Side-chain swaps in a minibinder against a bacterial ASCH domain-containing protein

The target is a bacterial ASCH domain-containing protein.

Target sequence: MTHTPPDPAGHKRHRPYRFGWYGDAGMGETLIQLILDGRKTASACPASEPEDIRAGETLVLIDKAGRERGRILVTRIETRRFDGFEAGLEGELGLPLERFREMFAAAEGRAPRPDEPMRVTHFELLP

Starting minibinder: MFVISKELFKEVVKEMYEELYGDTPYLDDYIEDFYKRFTKEERLKFLRKLNELVKKKNPEKYRI

Folding the sequences together gives this model.
Amino acid sequence: MTHTPPDPAGHKRHRPYRFGWYGDAGMGETLIQLILDGRKTASACPASEPEDIRAGETLVLIDKAGRERGRILVTRIETRRFDGFEAGLEGELGLPLERFREMFAAAEGRAPRPDEPMRVTHFELLP
Amino acid sequence: MFVISKELFKEVVKEMYEELYGDTPYLDDYIEDFYKRFTKEERLKFLRKLNELVKKKNPEKYRI
């Protein structure tokens, strides 16, 4: 009983990547569905939020309740001003910028500033 | 200049309020009245305050 061998290979535990927060009115689920449908390949948050995710990392996509919804591979992380979110990033975010502004306002109670530094995490859905 | 739709405002406020205070009778009507009485800026300030309170109770990172 006392001699269970240690795990010789070491387990790779993929970190959770959550979409959804309390009071989000289902916005997190909408974002997850966009990812699962292949329509969303990037996400953004204010760059001031601490996060140590790295390119090449595999993450477990979870919903607000912590349920696993899939896996994503992080392909690139960048910091970009909000006014640099023009055409192109809408396709990767899976949203028109007007919708992004609306979701941001619901979460922050303010508009994003044009010069606001945003962390943009690019990813692809894994099989 | 930006806009949050009335429908999203009401849903977000309801969900945050219920998270903080539980089921509240007539909440839909109260939120509708609040929306009509207050300016856009007052509504955003209210959203910010509710988000602060929810984050204290449930500190979670949002991302879009």
């Amino acid at each position: 009983m006392t001699h269970t061998p240690p795990d010789p290979a070491g387990h790779k535990r993929h970190r959770p990547y959550r979409f959804g927060w309390y009071g989000d009115a289902g916005m997190g689920e909408t974002l997850i569905q966009l990812i699962l449908d292949g329509r969303k390949t990037a996400s953004a948050c204010p760059a001031s939020e601490p996060e140590d995710i790295r390119a090449g990392e595999t993450l477990v996509l979870i919903d607000k309740a912590g349920r696993e919804r899939g896996r994503i591979l992080v392909t690139r992380i960048e910091t970009r001003r909000f006014d640099g979110f023009e055409a192109g990033l809408e396709g990767e975010l899976g949203l028109p910028l007007e919708r992004f502004r609306e979701m941001f306002a619901a979460a922050e109670g303010r508009a994003p500033r044009p010069d606001e530094p945003m962390r943009v995490t690019h990813f692809e859905l894994l099989p | 200049m930006f806009v949050i739709s009335k429908e999203l405002f009401k849903e977000v406020v309801k969900e945050m309020y219920e998270e903080l205070y539980g089921d509240t009778p007539y909440l839909d009507d109260y939120i509708e009245d609040f929306y009509k009485r207050f300016t856009k800026e007052e509504r955003l300030k209210f959203l910010r305050k509710l988000n602060e309170l929810v984050k204290k109770k449930n500190p979670e990172k949002y991302r879009i």

Every structure here, and every verdict on whether a swap strengthens, weakens or preserves binding, is computed rather than measured.

The first mutant changes the binder's Phe9 to Trp, Asp23 to Pro and Lys55 to Arg, and predicted affinity is much higher. In helix 3, Lys55 only grazes the target, whereas arginine hydrogen-bonds to the backbone of target Ala107 and forms a salt bridge with Glu108. Its branched, charged tip may explain the gain, though the other swaps, which make no steady contact, could act through the fold. This becomes the working design.

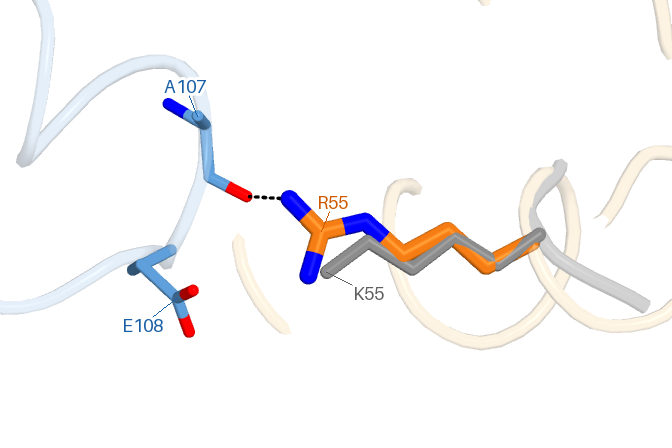
Lys55 to Arg beside target Ala107 and Glu108, with the old side chain gray, the new one orange and target residues blue. The close-ups each come from a single predicted structure, whose polar contacts are dashed; the description keeps to bonds found in a majority of the models.

Swapping Val12 to Phe, Arg55 to Pro and Arg63 to Lys ranks far lower. No reliable pose emerges, so explanations are tentative. Proline removes the new salt bridge and may distort helix 3, while lysine may not reproduce Arg63's fit against target Tyr17, Phe19 and Glu51.

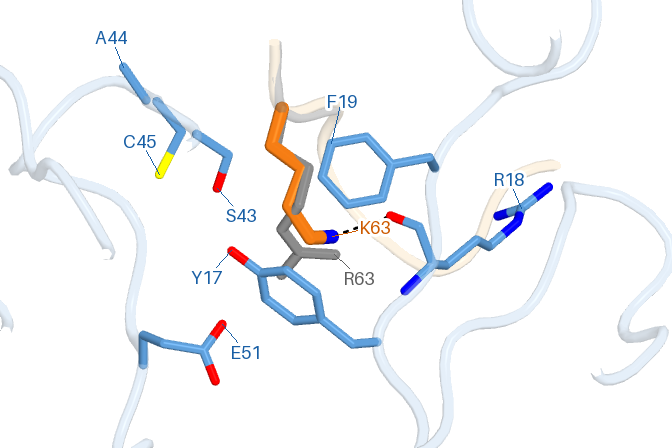
Arg63 to Lys among target Tyr17, Arg18, Phe19 and Glu51.

Tyr62 to Lys, in the binder's C-terminal loop, is predicted to weaken binding greatly. Tyrosine rests against target Trp21, Pro46, Ala107 and Glu108 and hydrogen-bonds to Glu108. Lysine keeps only Trp21 and Ala107, bonding to the latter's backbone, and binder Glu15 loses its salt bridge to target Lys64. In this background, a slender chain seems a poor substitute for the ring.

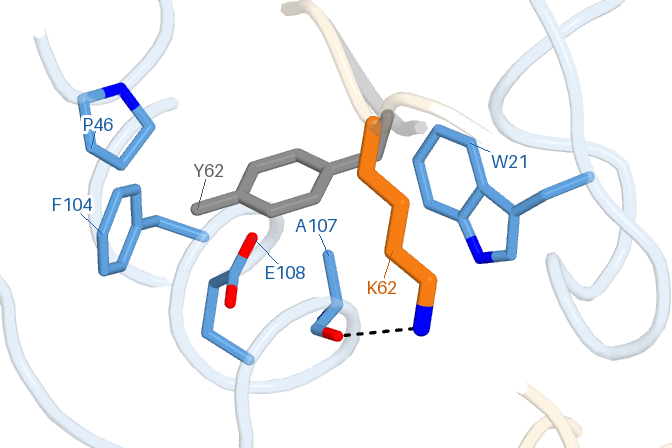
Tyr62 to Lys beside target Trp21, Pro46, Ala107 and Glu108.

With Glu11 to Ala, Asn51 to Gln and Tyr62 to Pro, predicted affinity is lower. Proline gives up target Pro46 and Glu108, and Gln51 keeps a hydrogen bond to the target backbone at Ala107 but not Ala106. Either loss could matter, while position 11 stays peripheral.

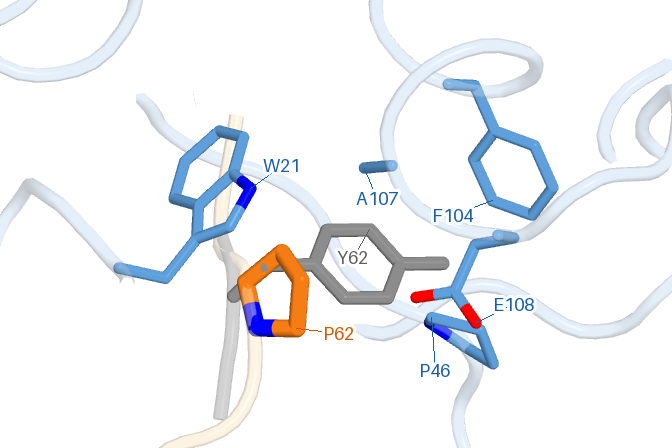
Tyr62 to Pro with target Trp21, Pro46, Ala107 and Glu108.

Asn58 to Phe leaves predicted affinity about the same. Both side chains lie against target Tyr22 from the C-terminal loop, and the ring finds no additional partner. The swap is not kept.

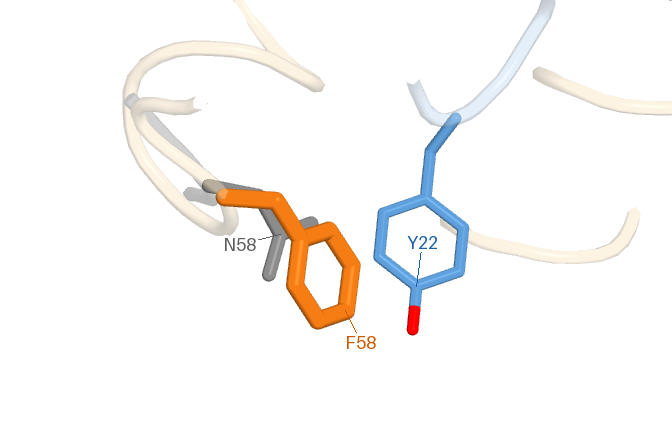
Asn58 to Phe next to target Tyr22.

A mutant combining Ile4 to Tyr, Leu44 to Ser, Arg48 to Gln and Arg63 to Leu ranks far lower and cannot be placed with confidence. The original residues cover target Glu102 and Ala106 (Ile4), Gly109 (Leu44 and Arg48) and the Tyr17 strand (Arg63). Leucine cannot supply Arg63's salt bridge to target Glu51, but no single swap can be blamed.

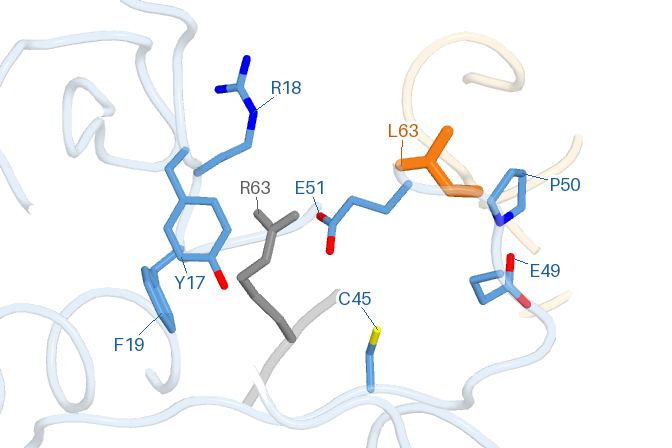
Arg63 to Leu, laid onto the earlier design's pose, near target Tyr17, Phe19 and Glu51.

Changing Phe2 to Val, Tyr62 to Phe and Ile64 to Glu is predicted to impair binding severely. The binder's terminal Ile64 nestles among target Leu31, Phe100, Met103 and Phe104. Glutamate keeps the backbone hydrogen bonds and adds a bond to the Phe104 backbone, but packs less fully and puts a charge in a greasy pocket, which is probably costly. Phe62 also lacks the hydroxyl that bonded to target Glu108, while position 2 has little contact to lose.

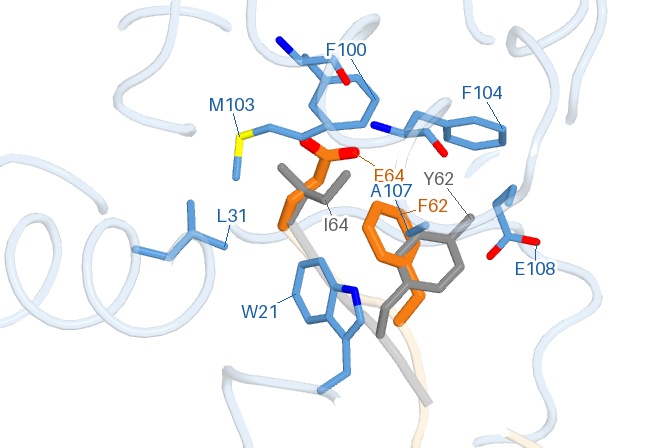
Ile64 to Glu and Tyr62 to Phe among target Trp21, Leu31, Phe100, Met103 and Phe104.

Glu11 to Pro, Met16 to Gln, Glu60 to Lys and Tyr62 to Ala together give much lower predicted affinity. Lys60 puts a positive charge beside target Arg18 in place of a salt bridge, and Ala62 reaches only target Trp21. Proline may also strain helix 1.

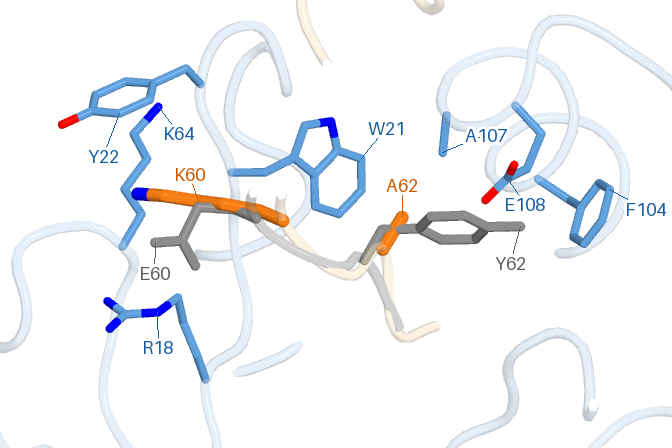
Tyr62 to Ala and Glu60 to Lys near target Arg18, Trp21, Tyr22 and Glu108.

The mutant with Glu11 to Met, Glu15 to Asn and Asn58 to Asp ranks lower. From helix 1, Glu15 hydrogen-bonds to the target backbone at Gly23, Asp24 and Ala25 and pairs with target Lys64. The shorter, neutral asparagine loses the Gly23 bond and the charge pair. That may outweigh gains such as Asp58's salt bridge to target Arg18 and Met11's contact with target Ala25.

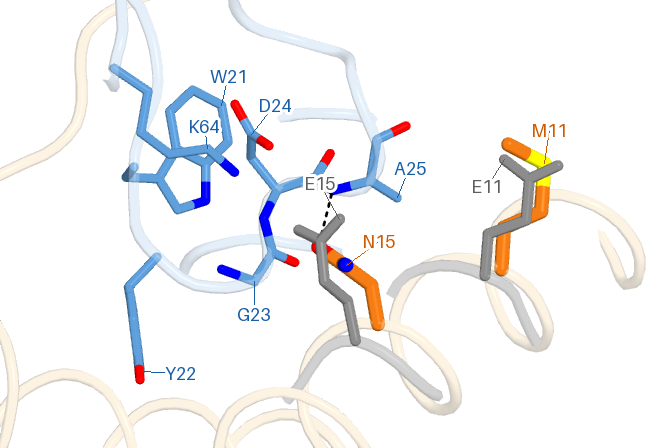
Glu15 to Asn and Glu11 to Met beside target Gly23, Asp24, Ala25 and Lys64.

Swapping Val3 to Glu, Val12 to Ile, Asn51 to Asp and Tyr62 to Asp is predicted to weaken binding sharply. The pose is too uncertain to read new contacts, but adding acids near target Glu102 and Glu108 plausibly causes repulsion.

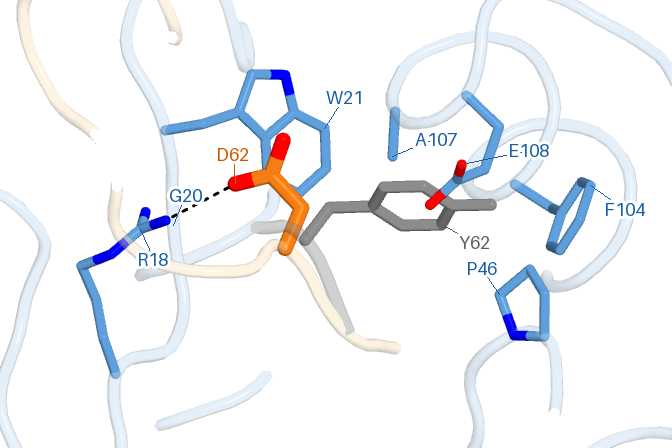
Tyr62 to Asp with target Trp21, Pro46, Ala107 and Glu108.

Val3 to Asp on its own ranks about the same. Valine, in the N-terminal loop, only skims target Arg101, Glu102 and Ala105, and aspartate makes no lasting contact. An acid therefore seems tolerable here, but the working design keeps valine.

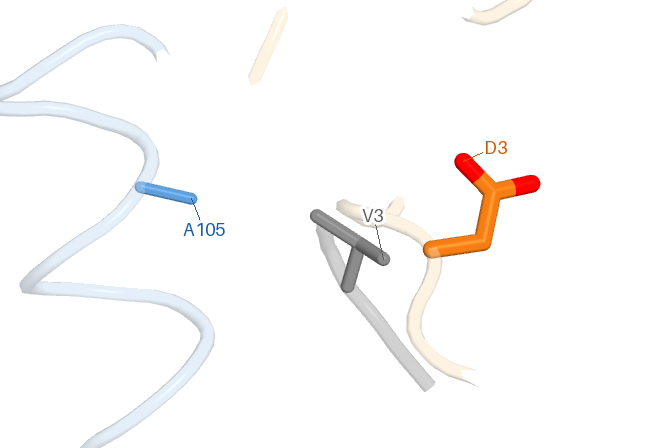
Val3 to Asp near target Ala105.

With Glu11 to Lys, Val12 to Arg, Leu44 to Met and Arg63 to His, predicted affinity is far lower, and no dependable pose is found. Histidine is shorter than arginine and mostly neutral, so it probably forfeits the salt bridge to target Glu51. Arg12 might also crowd the target loop around Gly23, which valine just brushes.

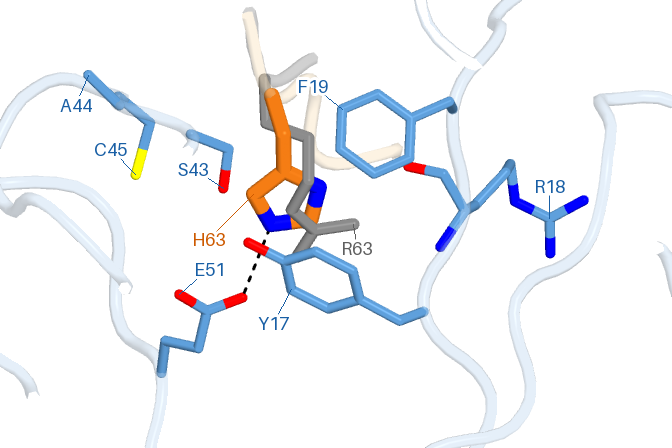
Arg63 to His among target Tyr17, Arg18, Phe19 and Glu51.

Arg48 to Leu, in helix 3, ranks far lower. Leucine still touches target Gly109 but cannot hydrogen-bond to its backbone. Binder Asn51 also loses its bond to target Ala106 and its packing against Ala107, and binder Glu60 loses its salt bridge to target Arg18. Arginine's hydrogen bond thus appears to help seat the wider interface.

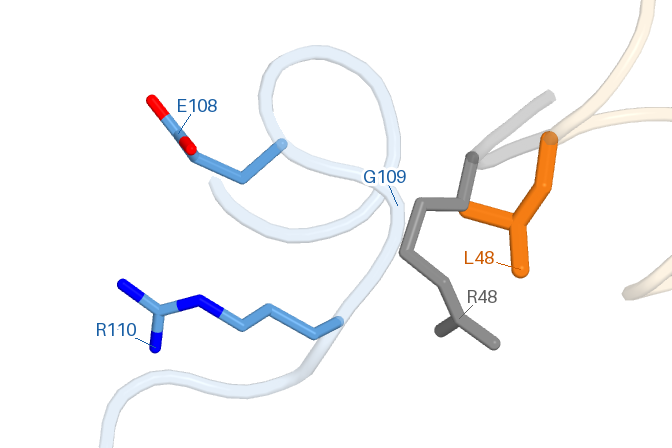
Arg48 to Leu beside target Glu108, Gly109 and Arg110.

Glu60 to Ile, in the C-terminal loop, is predicted to strengthen binding. The salt bridge to target Arg18 disappears, and isoleucine lies against target Trp21 as well as Tyr22. Covering these aromatic rings is probably worth more than a charge pair that must compete with water. This mutant becomes the working design.

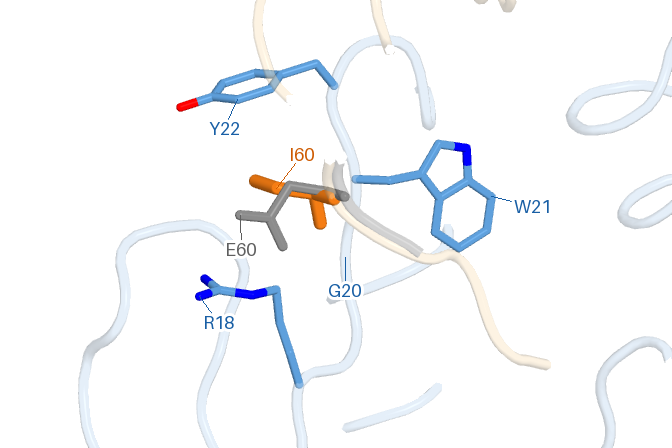
Glu60 to Ile near target Arg18, Trp21 and Tyr22.

Leu8 to Met, Glu19 to Asp and Ile60 to Glu together rank much lower. Restoring Glu60 recovers the bridge to target Arg18 but gives up Trp21 and Tyr22. In helix 1, the shorter Asp19 hardly reaches target Tyr22, while Met8 keeps leucine's partners, target Met27 and Glu102. Uncovering the aromatic pair is a likely cause.

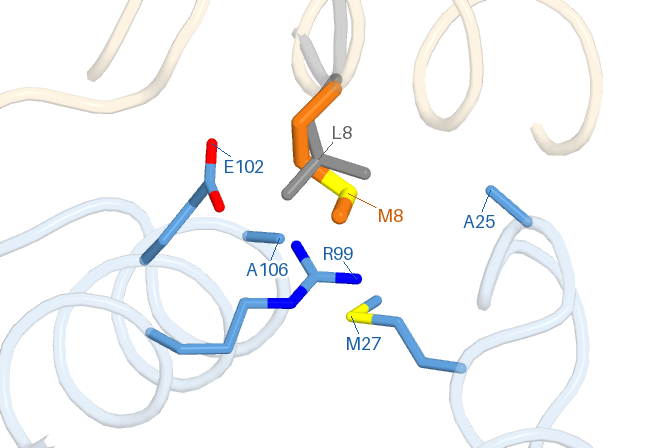
Leu8 to Met with target Met27, Glu102 and Ala106.

For Ile4 to Thr, Asn51 to Gln and Asn58 to Val, predicted affinity is much lower. The binder adopts a different pose in which none of these positions holds a steady contact. Their former hold on target Glu102, Ala106, Ala107 and Tyr22 is gone, but the contacts do not reveal which swap causes the shift.

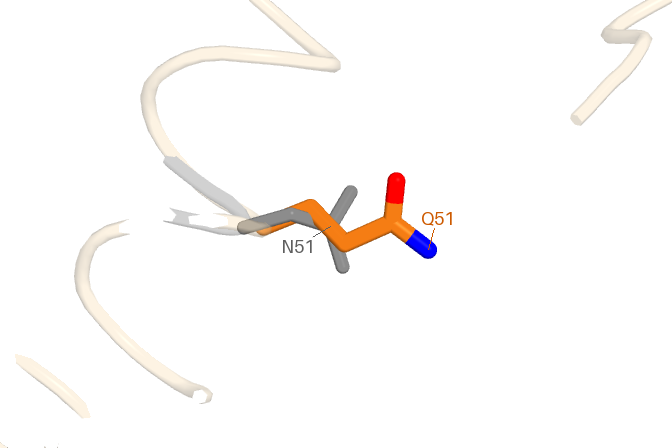
Asn51 to Gln, with the old binder laid onto the new pose and no target residue close enough to draw.

Combining Glu11 to Gln, Leu44 to Tyr, Asn58 to Phe and Tyr62 to Lys is predicted to improve binding. Gln11 settles against target Ala25, the larger Tyr44 reaches target Arg110 as well as Gly109, and Phe58 stays on target Tyr22. Binder Val3, Ile4 and Leu8 gain contacts along the target helix from Arg101 to Ala106, though Ile4 and Asn51 lose others. Lys62 makes the same contacts as when it ranked far lower alone, so these do not explain the reversal. The accompanying swaps, or Ile60, may compensate. All four swaps enter the working design.

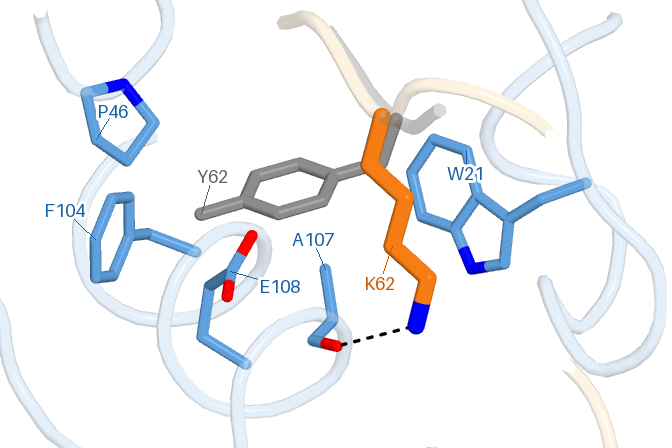
Tyr62 to Lys among target Trp21, Pro46, Ala107 and Glu108.

The mutant with Gln11 to Met, Glu15 to Val and Tyr44 to His ranks far lower, with no trustworthy pose. Valine's side chain cannot keep Glu15's hydrogen bond to the backbone of target Ala25, and histidine may cover target Arg110 less well than tyrosine.

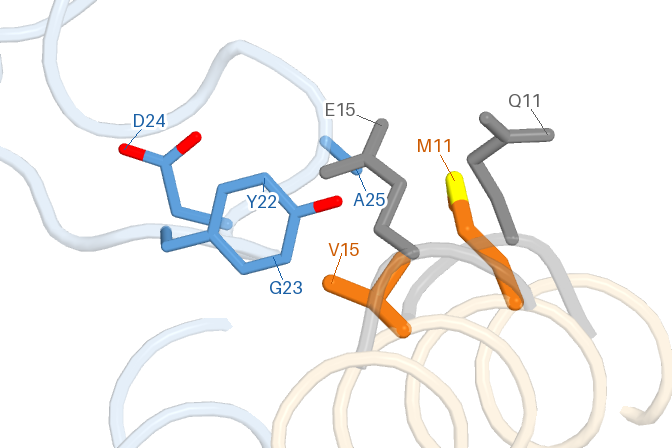
Glu15 to Val and Gln11 to Met beside target Tyr22, Gly23, Asp24 and Ala25.

Swapping Leu8 to Phe, Met16 to Thr, Glu19 to Ile and Arg48 to Tyr is predicted to impair binding greatly. Phe8 adds target Ala25, Thr16 stays marginal and Ile19 remains on target Tyr22. Tyr48, however, loses the hydrogen bond to target Gly109, and binder Leu47 slips off that glycine too. This echoes Arg48 to Leu, making position 48 the likeliest cause.

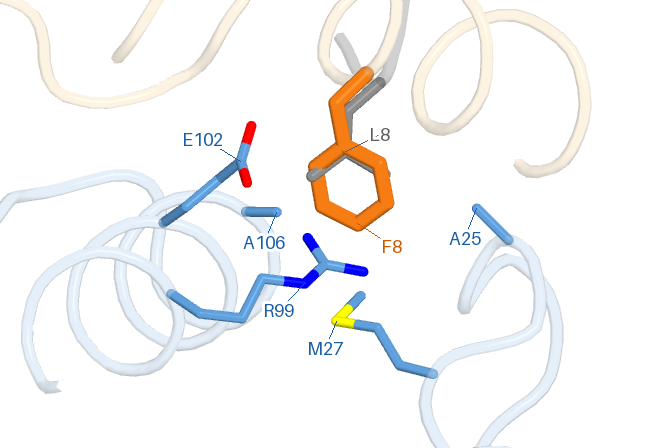
Leu8 to Phe with target Ala25, Met27, Glu102 and Ala106.

The best design overall carries Phe9 to Trp, Glu11 to Gln, Asp23 to Pro, Leu44 to Tyr, Lys55 to Arg, Asn58 to Phe, Glu60 to Ile and Tyr62 to Lys. It ranks far higher than the start and has a confidently predicted interface, in which Arg55 now pairs with target Glu49.

Final minibinder: MFVISKELWKQVVKEMYEELYGPTPYLDDYIEDFYKRFTKEERYKFLRKLNELVRKKFPIKKRI

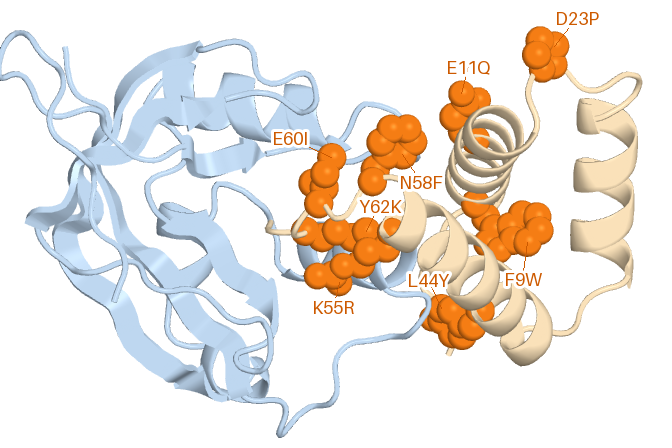
The whole final complex, with the target pale blue, the binder pale orange and side chains that differ from the start as orange spheres.

The predictions favor a binder whose C-terminal loop puts a hydrophobic residue at 64 into the target's pocket of Leu31, Phe100, Met103 and Phe104, and an arginine at 63 against target Tyr17, Phe19 and Glu51. Both preferences are inferred from combined swaps. Single swaps support a nonpolar residue at 60 over target Trp21 and Tyr22, and an arginine at 48 that bonds to the backbone of target Gly109. Binder Glu15, Arg55 and Tyr44 appear to add support. Position 62 depends on context: tyrosine is the safer choice, with lysine favored only alongside other changes.

The predictions argue against a charge in the hydrophobic pocket, like charges facing target Arg18 or Glu108, prolines within the binder's helices, and side chains at 15, 48 or 63 that give up hydrogen bonds to the target's backbone.